The starting design was a 71-residue helical minibinder aimed at a TipAS antibiotic-recognition domain-containing protein from Paenibacillaceae.

Target: MREQNEHLKQAYDFDLLESVQIDSEAMNEMASQAAVFMSEMGRALKAGVKHTDEHVFDAIRSHLAFLNQQGHSLSAADFALQTRFFLEDDFHLRMLEGQQTGLAYYLAAAADAYASS

Starting binder: EELEELLKGLDDEEKRLLKQFLKMFFVFALIFINNNGELDDEEIAEIFEEFDKEFEKTVVKFLEFLKRKKQ

The binder's second helix laid a hydrophobic face, including F21, M24, F25, F28 and I31, against the target's helices. Its third helix covered target F85 and formed salt bridges with target E88 and D89. Every structure and outcome here came from a prediction, and none was measured in an assay.

Each round tested substitutions on the parent, the best design up to that point.

## Round 1: positions 21 and 25

F21→W/F25→L lowered computed binding. The tryptophan kept F21's contacts with target F85 and H92, but L25 touched only target F91, whereas F25 had also reached H92. Binder E54 lost F91 too. Either extra bulk at 21 or shorter reach at 25 could have been responsible, and the parent stayed.

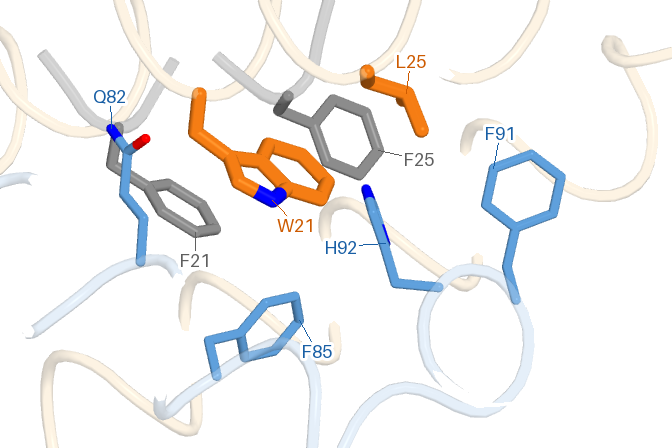
F21→W/F25→L near target F85, F91 and H92, with old side chains in gray, new ones in orange and target residues in blue. The close-ups each come from a single predicted structure, whose polar contacts are dashed; the discussion ignores those that don't recur across predictions.

## Round 2: position 24

M24→Q left computed binding about level and was not kept. Methionine had packed against target L67, while the more polar glutamine only grazed it and nearby residues. Binder F28 also lost target L96. The looser packing was apparently tolerated.

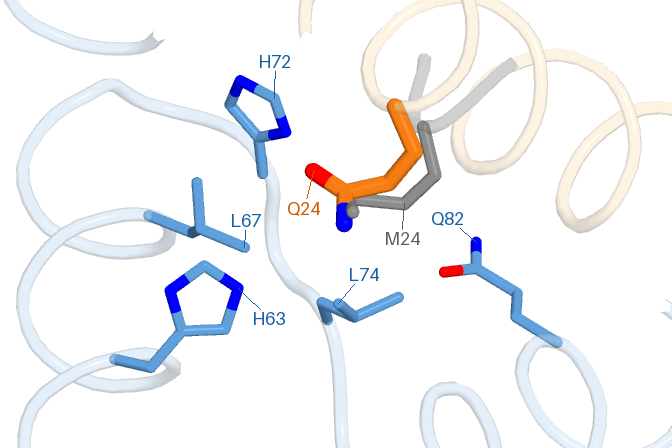
M24→Q among target H63, L67, H72, L74 and Q82.

## Round 3: position 69

With K69→Y, computed binding hardly moved. The lysine, near the end of the third helix, had touched target L81 and placed a positive charge beside target R84. Tyrosine removed that charge and packed on both, while binder E54 lost target F91. The parent was retained.

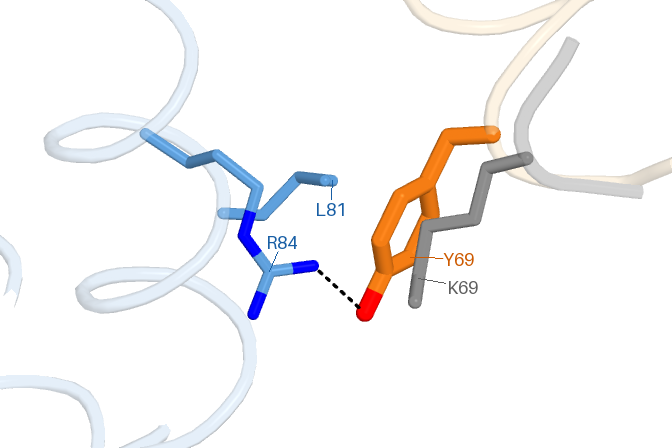
K69→Y beside target L81 and R84.

## Round 4: positions 19 and 56

K19→E/E56→R made no real difference to computed binding. Neither original residue had a stable contact with the target. E19 picked up target L16, R56 found no partner, and both charge reversals were dropped.

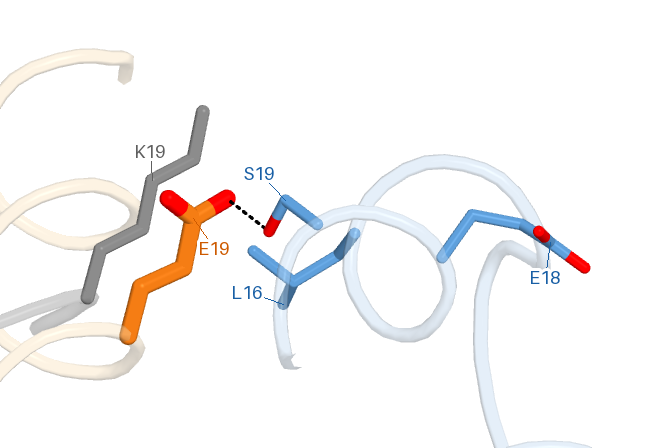
K19→E near target L16, E18 and S19.

## Round 5: positions 7 and 21

Computed binding held steady after L7→V/F21→L, so the parent stood. Leucine at 21 still packed on target F85 but gave up H92. V7, in the first helix, gained target Y12, and the binder also picked up target F14, V20 and M38. Those additions may have offset the missing ring.

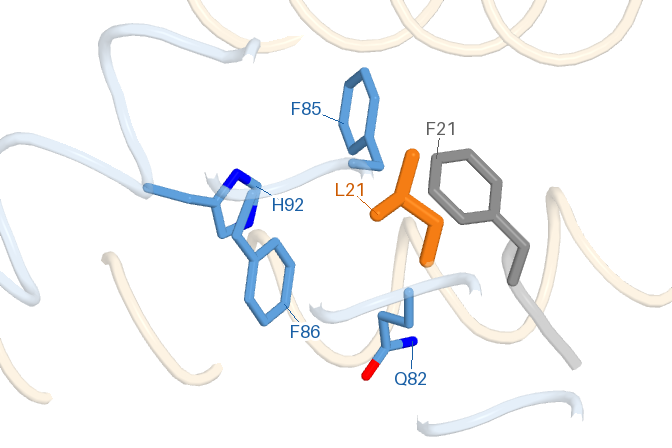
F21→L with target Q82, F85, F86 and H92.

## Round 6: positions 48 and 50

F48→L/E50→R left computed binding essentially unchanged and was set aside. Binder F48's packing on target M1 disappeared, as did E50's salt bridge to target R94, with nothing in their place. Those third-helix contacts seemed to contribute little in this parent.

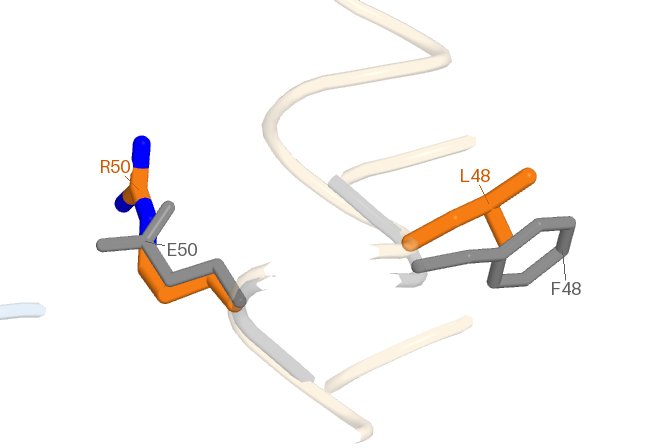
F48→L/E50→R, with the old binder overlaid on the new pose and no target residue near enough to draw.

## Round 7: position 45

A45→L had no clear effect on computed binding and was not adopted. Neither side chain made a lasting contact from this spot in the third helix, so the added hydrophobic surface had nothing on the target to cover.

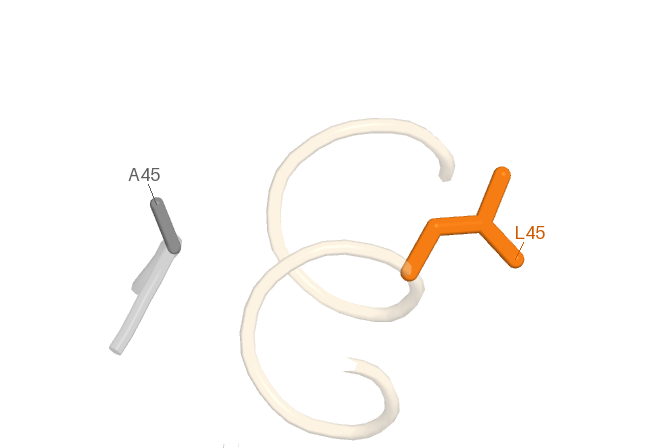
A45→L, with the old binder superimposed on the new pose and no target residue within drawing range.

## Round 8: positions 21 and 54

F21→K/E54→D sent computed binding down and was discarded. In the parent, F21 had packed on target F85 and H92, and E54 on target F91. The variant could not be placed reliably, so its contacts were unknown. Putting a charge against an aromatic patch was a plausible cause, although the shorter side chain at 54 may have contributed.

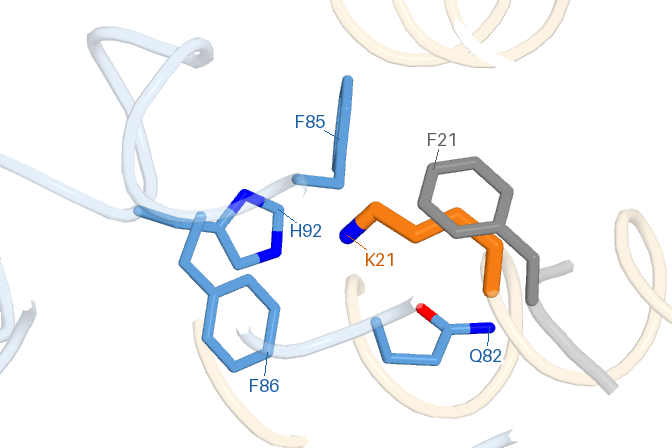
F21→K with target Q82, F85, F86 and H92.

## Round 9: position 31

I31→M raised computed binding and became the parent. Late in the second helix, isoleucine had rested on target A31 and A34. Methionine kept A34 and traded A31 for A35 and M38. Its longer, unbranched side chain probably followed this nonpolar surface more closely.

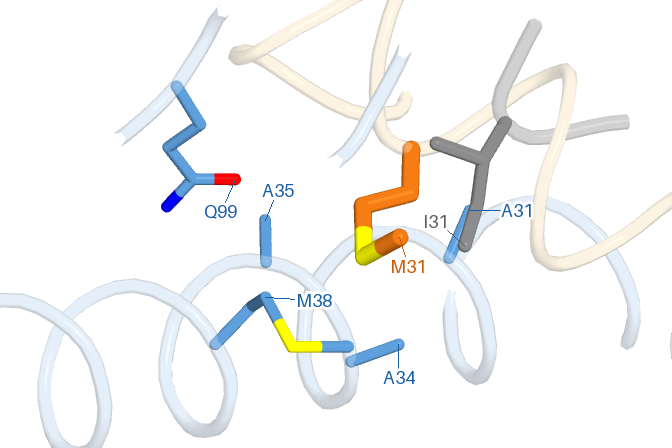
I31→M near target A31, A34, A35 and M38.

## Round 10: positions 41 and 69

Computed binding went up with D41→K/K69→L, and both were carried forward. L69 kept the packing on target L81 without a positive charge beside R84. K41 only brushed target S24, to which D41 had hydrogen-bonded. Elsewhere, binder N34 gained a hydrogen bond to target N28, and binder F26 lost target M27.

Relief of charge repulsion was unlikely to be the whole explanation, since tyrosine had removed the same charge without benefit. Leucine's shape or the substitution at 41 may have mattered.

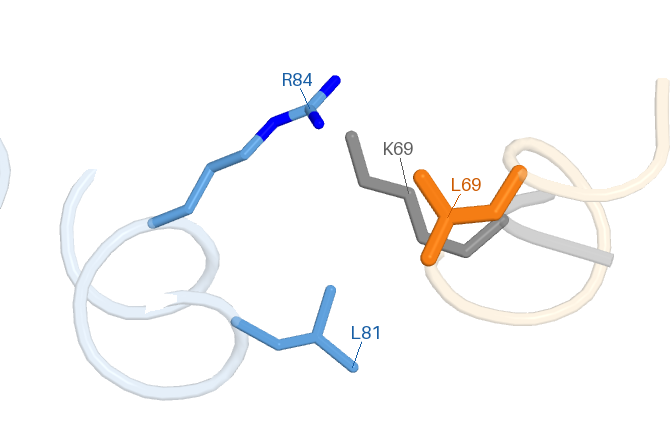
K69→L beside target L81 and R84.

## Round 11: positions 21 and 49

F21→G/E49→D brought computed binding down, and the parent remained. Glycine gave up the packing on target F85 and H92 and was left skimming Q82. D49 made only a glancing contact with target M1, where E49 had made no stable one, and binder K41 gained target I22. The emptied space at 21 was the likelier cause, perhaps compounded by glycine's tendency to loosen helices.

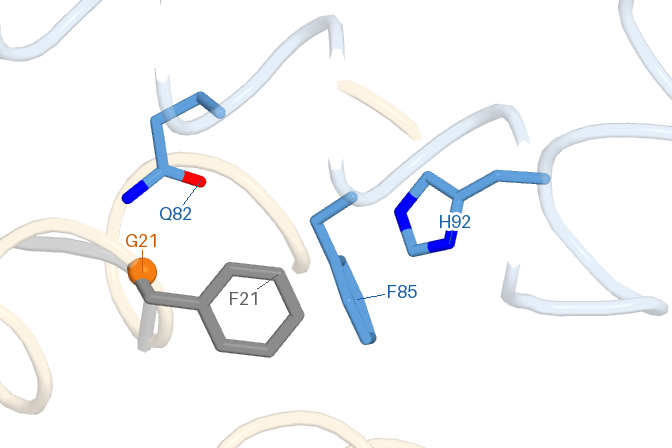
F21→G near target Q82, F85 and H92.

## Round 12: positions 52 and 55

D52→R/F55→M pushed computed binding up, giving a new parent. Like the aspartate before it, R52 scarcely touched the target's N-terminal end, and M55 lost F55's packing on target Y12. Binder F48 gained target V20, while N34 lost its hydrogen bond to target N28. These contacts did not explain the improvement.

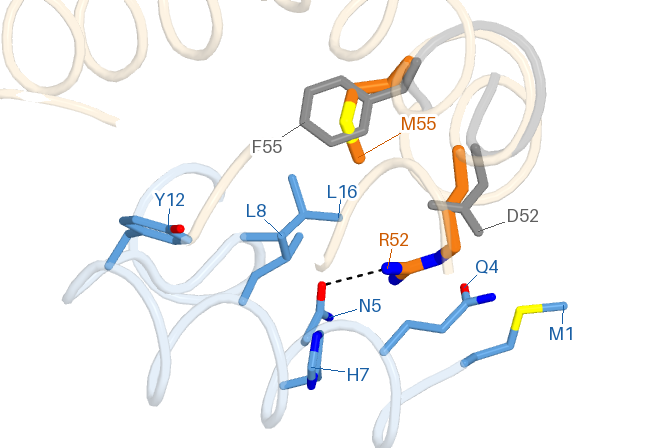
D52→R/F55→M near target M1, Q4, Y12 and L16.

## Round 13: positions 4 and 54

Computed binding fell with E4→T/E54→W, which was not kept. T4 just reached target H7 from a previously unengaged spot in the first helix. W54 packed on target F91, as the glutamate had, so its large ring found no new partner. The contacts offered no clear reason for the decline.

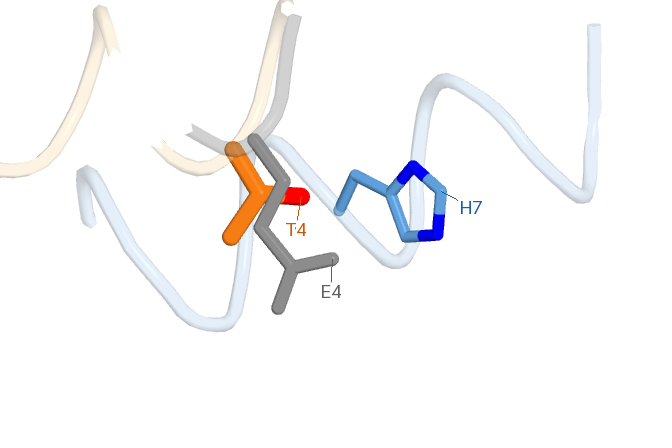
E4→T beside target H7.

## Round 14: position 28

F28→Y lifted computed binding and joined the parent. The phenylalanine had been lying against target F91, H92, M95 and L96. Tyrosine instead packed on target A34, M38 and F86 and hydrogen-bonded to H63. Binder F32 picked up F91, while binder K15 and F26 lost target Y12 and L16, respectively.

A hydroxyl is costly to bury without a partner. Here the histidine supplied one, which likely anchored the ring among its hydrophobic neighbors.

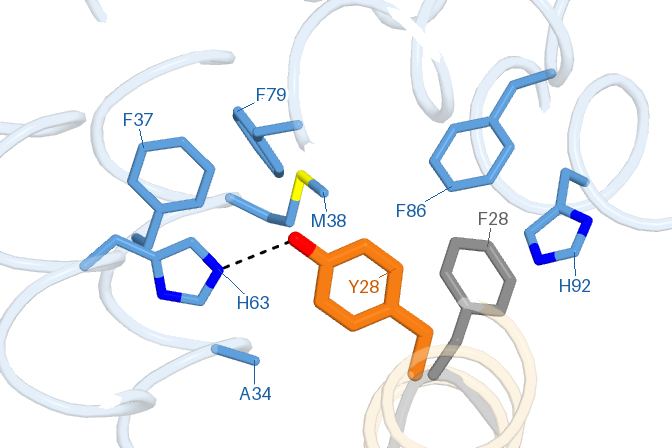
F28→Y among target A34, M38, H63 and F86.

## Round 15: position 65

F65→Q caused a large drop in computed binding and was rejected. From the third helix, the phenylalanine had covered target L81, R84, F85 and E88. Glutamine only grazed the last two. Binder L17, F21 and F48 also lost contacts, although M24 gained target F79. The broad ring appeared to seat this end of the interface in a way a smaller, polar side chain could not.

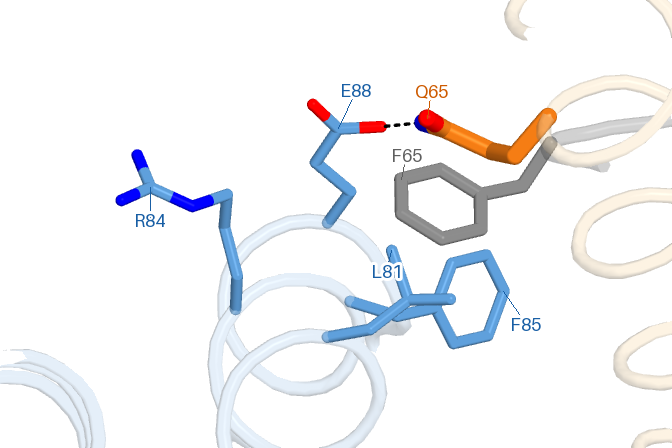
F65→Q against target L81, R84, F85 and E88.

## Round 16: positions 20 and 34

Q20→E/N34→R left computed binding roughly where it was. E20 preserved the hydrogen bond to target S73's backbone but lost L74. In the binder's loop, R34 reached further than the unengaged asparagine, hydrogen-bonding to target S32 and the backbone of N28 and packing on A31. Binder F32 lost target F91 and L96, possibly cancelling the gains. The parent was kept.

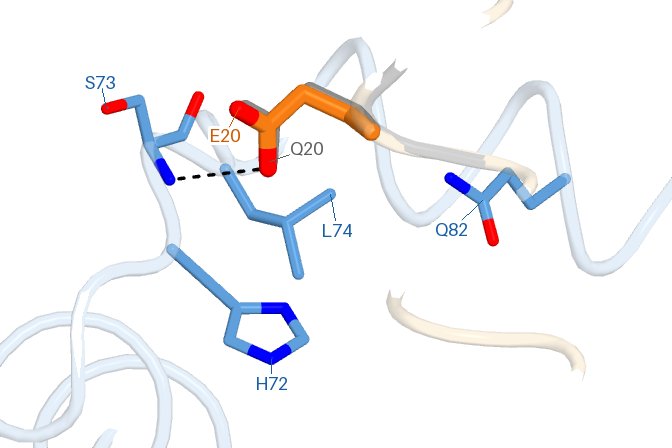
Q20→E near target H72, S73 and L74.

## Round 17: positions 20 and 27

Computed binding was much the same with Q20→E/V27→I, and neither was adopted. E20 retained the glutamine's packing on target S73 and L74 and its backbone hydrogen bond. The slightly larger I27 kept valine's contact with target M30 and added M27, to no evident advantage.

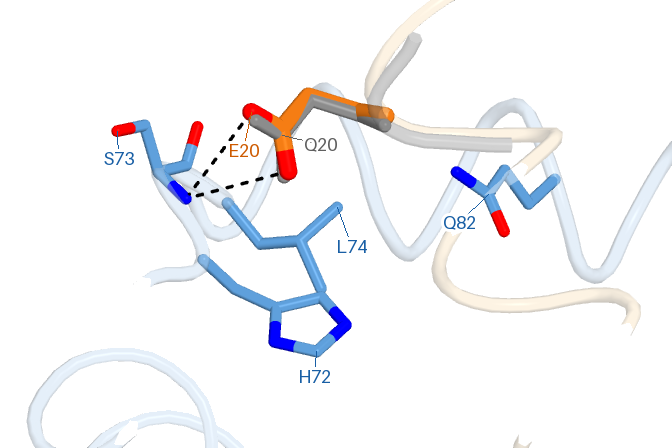
Q20→E alongside target S73, L74 and Q82.

## What this target wants

The best design came from round 14. It carried F28→Y, I31→M, D41→K, D52→R, F55→M and K69→L, with a confidently predicted interface and computed binding far above the start.

Final binder: EELEELLKGLDDEEKRLLKQFLKMFFVYALMFINNNGELDKEEIAEIFEEFRKEMEKTVVKFLEFLKRLKQ

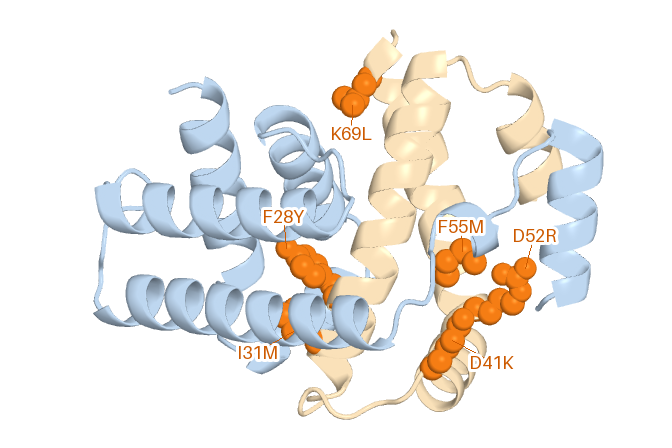
The final complex, with the target in pale blue, the binder in pale orange and side chains that differ from the start as orange spheres.

The predictions favored a hydrophobic second helix with a well-placed polar group: tyrosine at binder position 28 to pair with target H63, and methionine at 31 to reach target A35 and M38. In the third helix they strongly favored phenylalanine over glutamine at 65, across target L81, R84 and F85. Each of these preferences rested on a single substitution.

Position 21 appeared to need a moderately sized hydrophobic side chain against target F85. Phenylalanine or leucine served, while designs with tryptophan, lysine or glycine fared worse, though each also carried another substitution. Binder F25 and F32 covered target F91 and H92 in the final model, and binder R16, K61 and R68 formed salt bridges with target D78, D89 and E88. Position 20 accepted glutamine or glutamate. The substitutions at 41, 69, 52 and 55 helped in pairs, with their individual contributions unresolved.

Above all, the predictions argued against replacing F65 with a smaller polar residue, and more tentatively against emptying or charging position 21. Adding bulk where the target was out of reach brought no computed gain.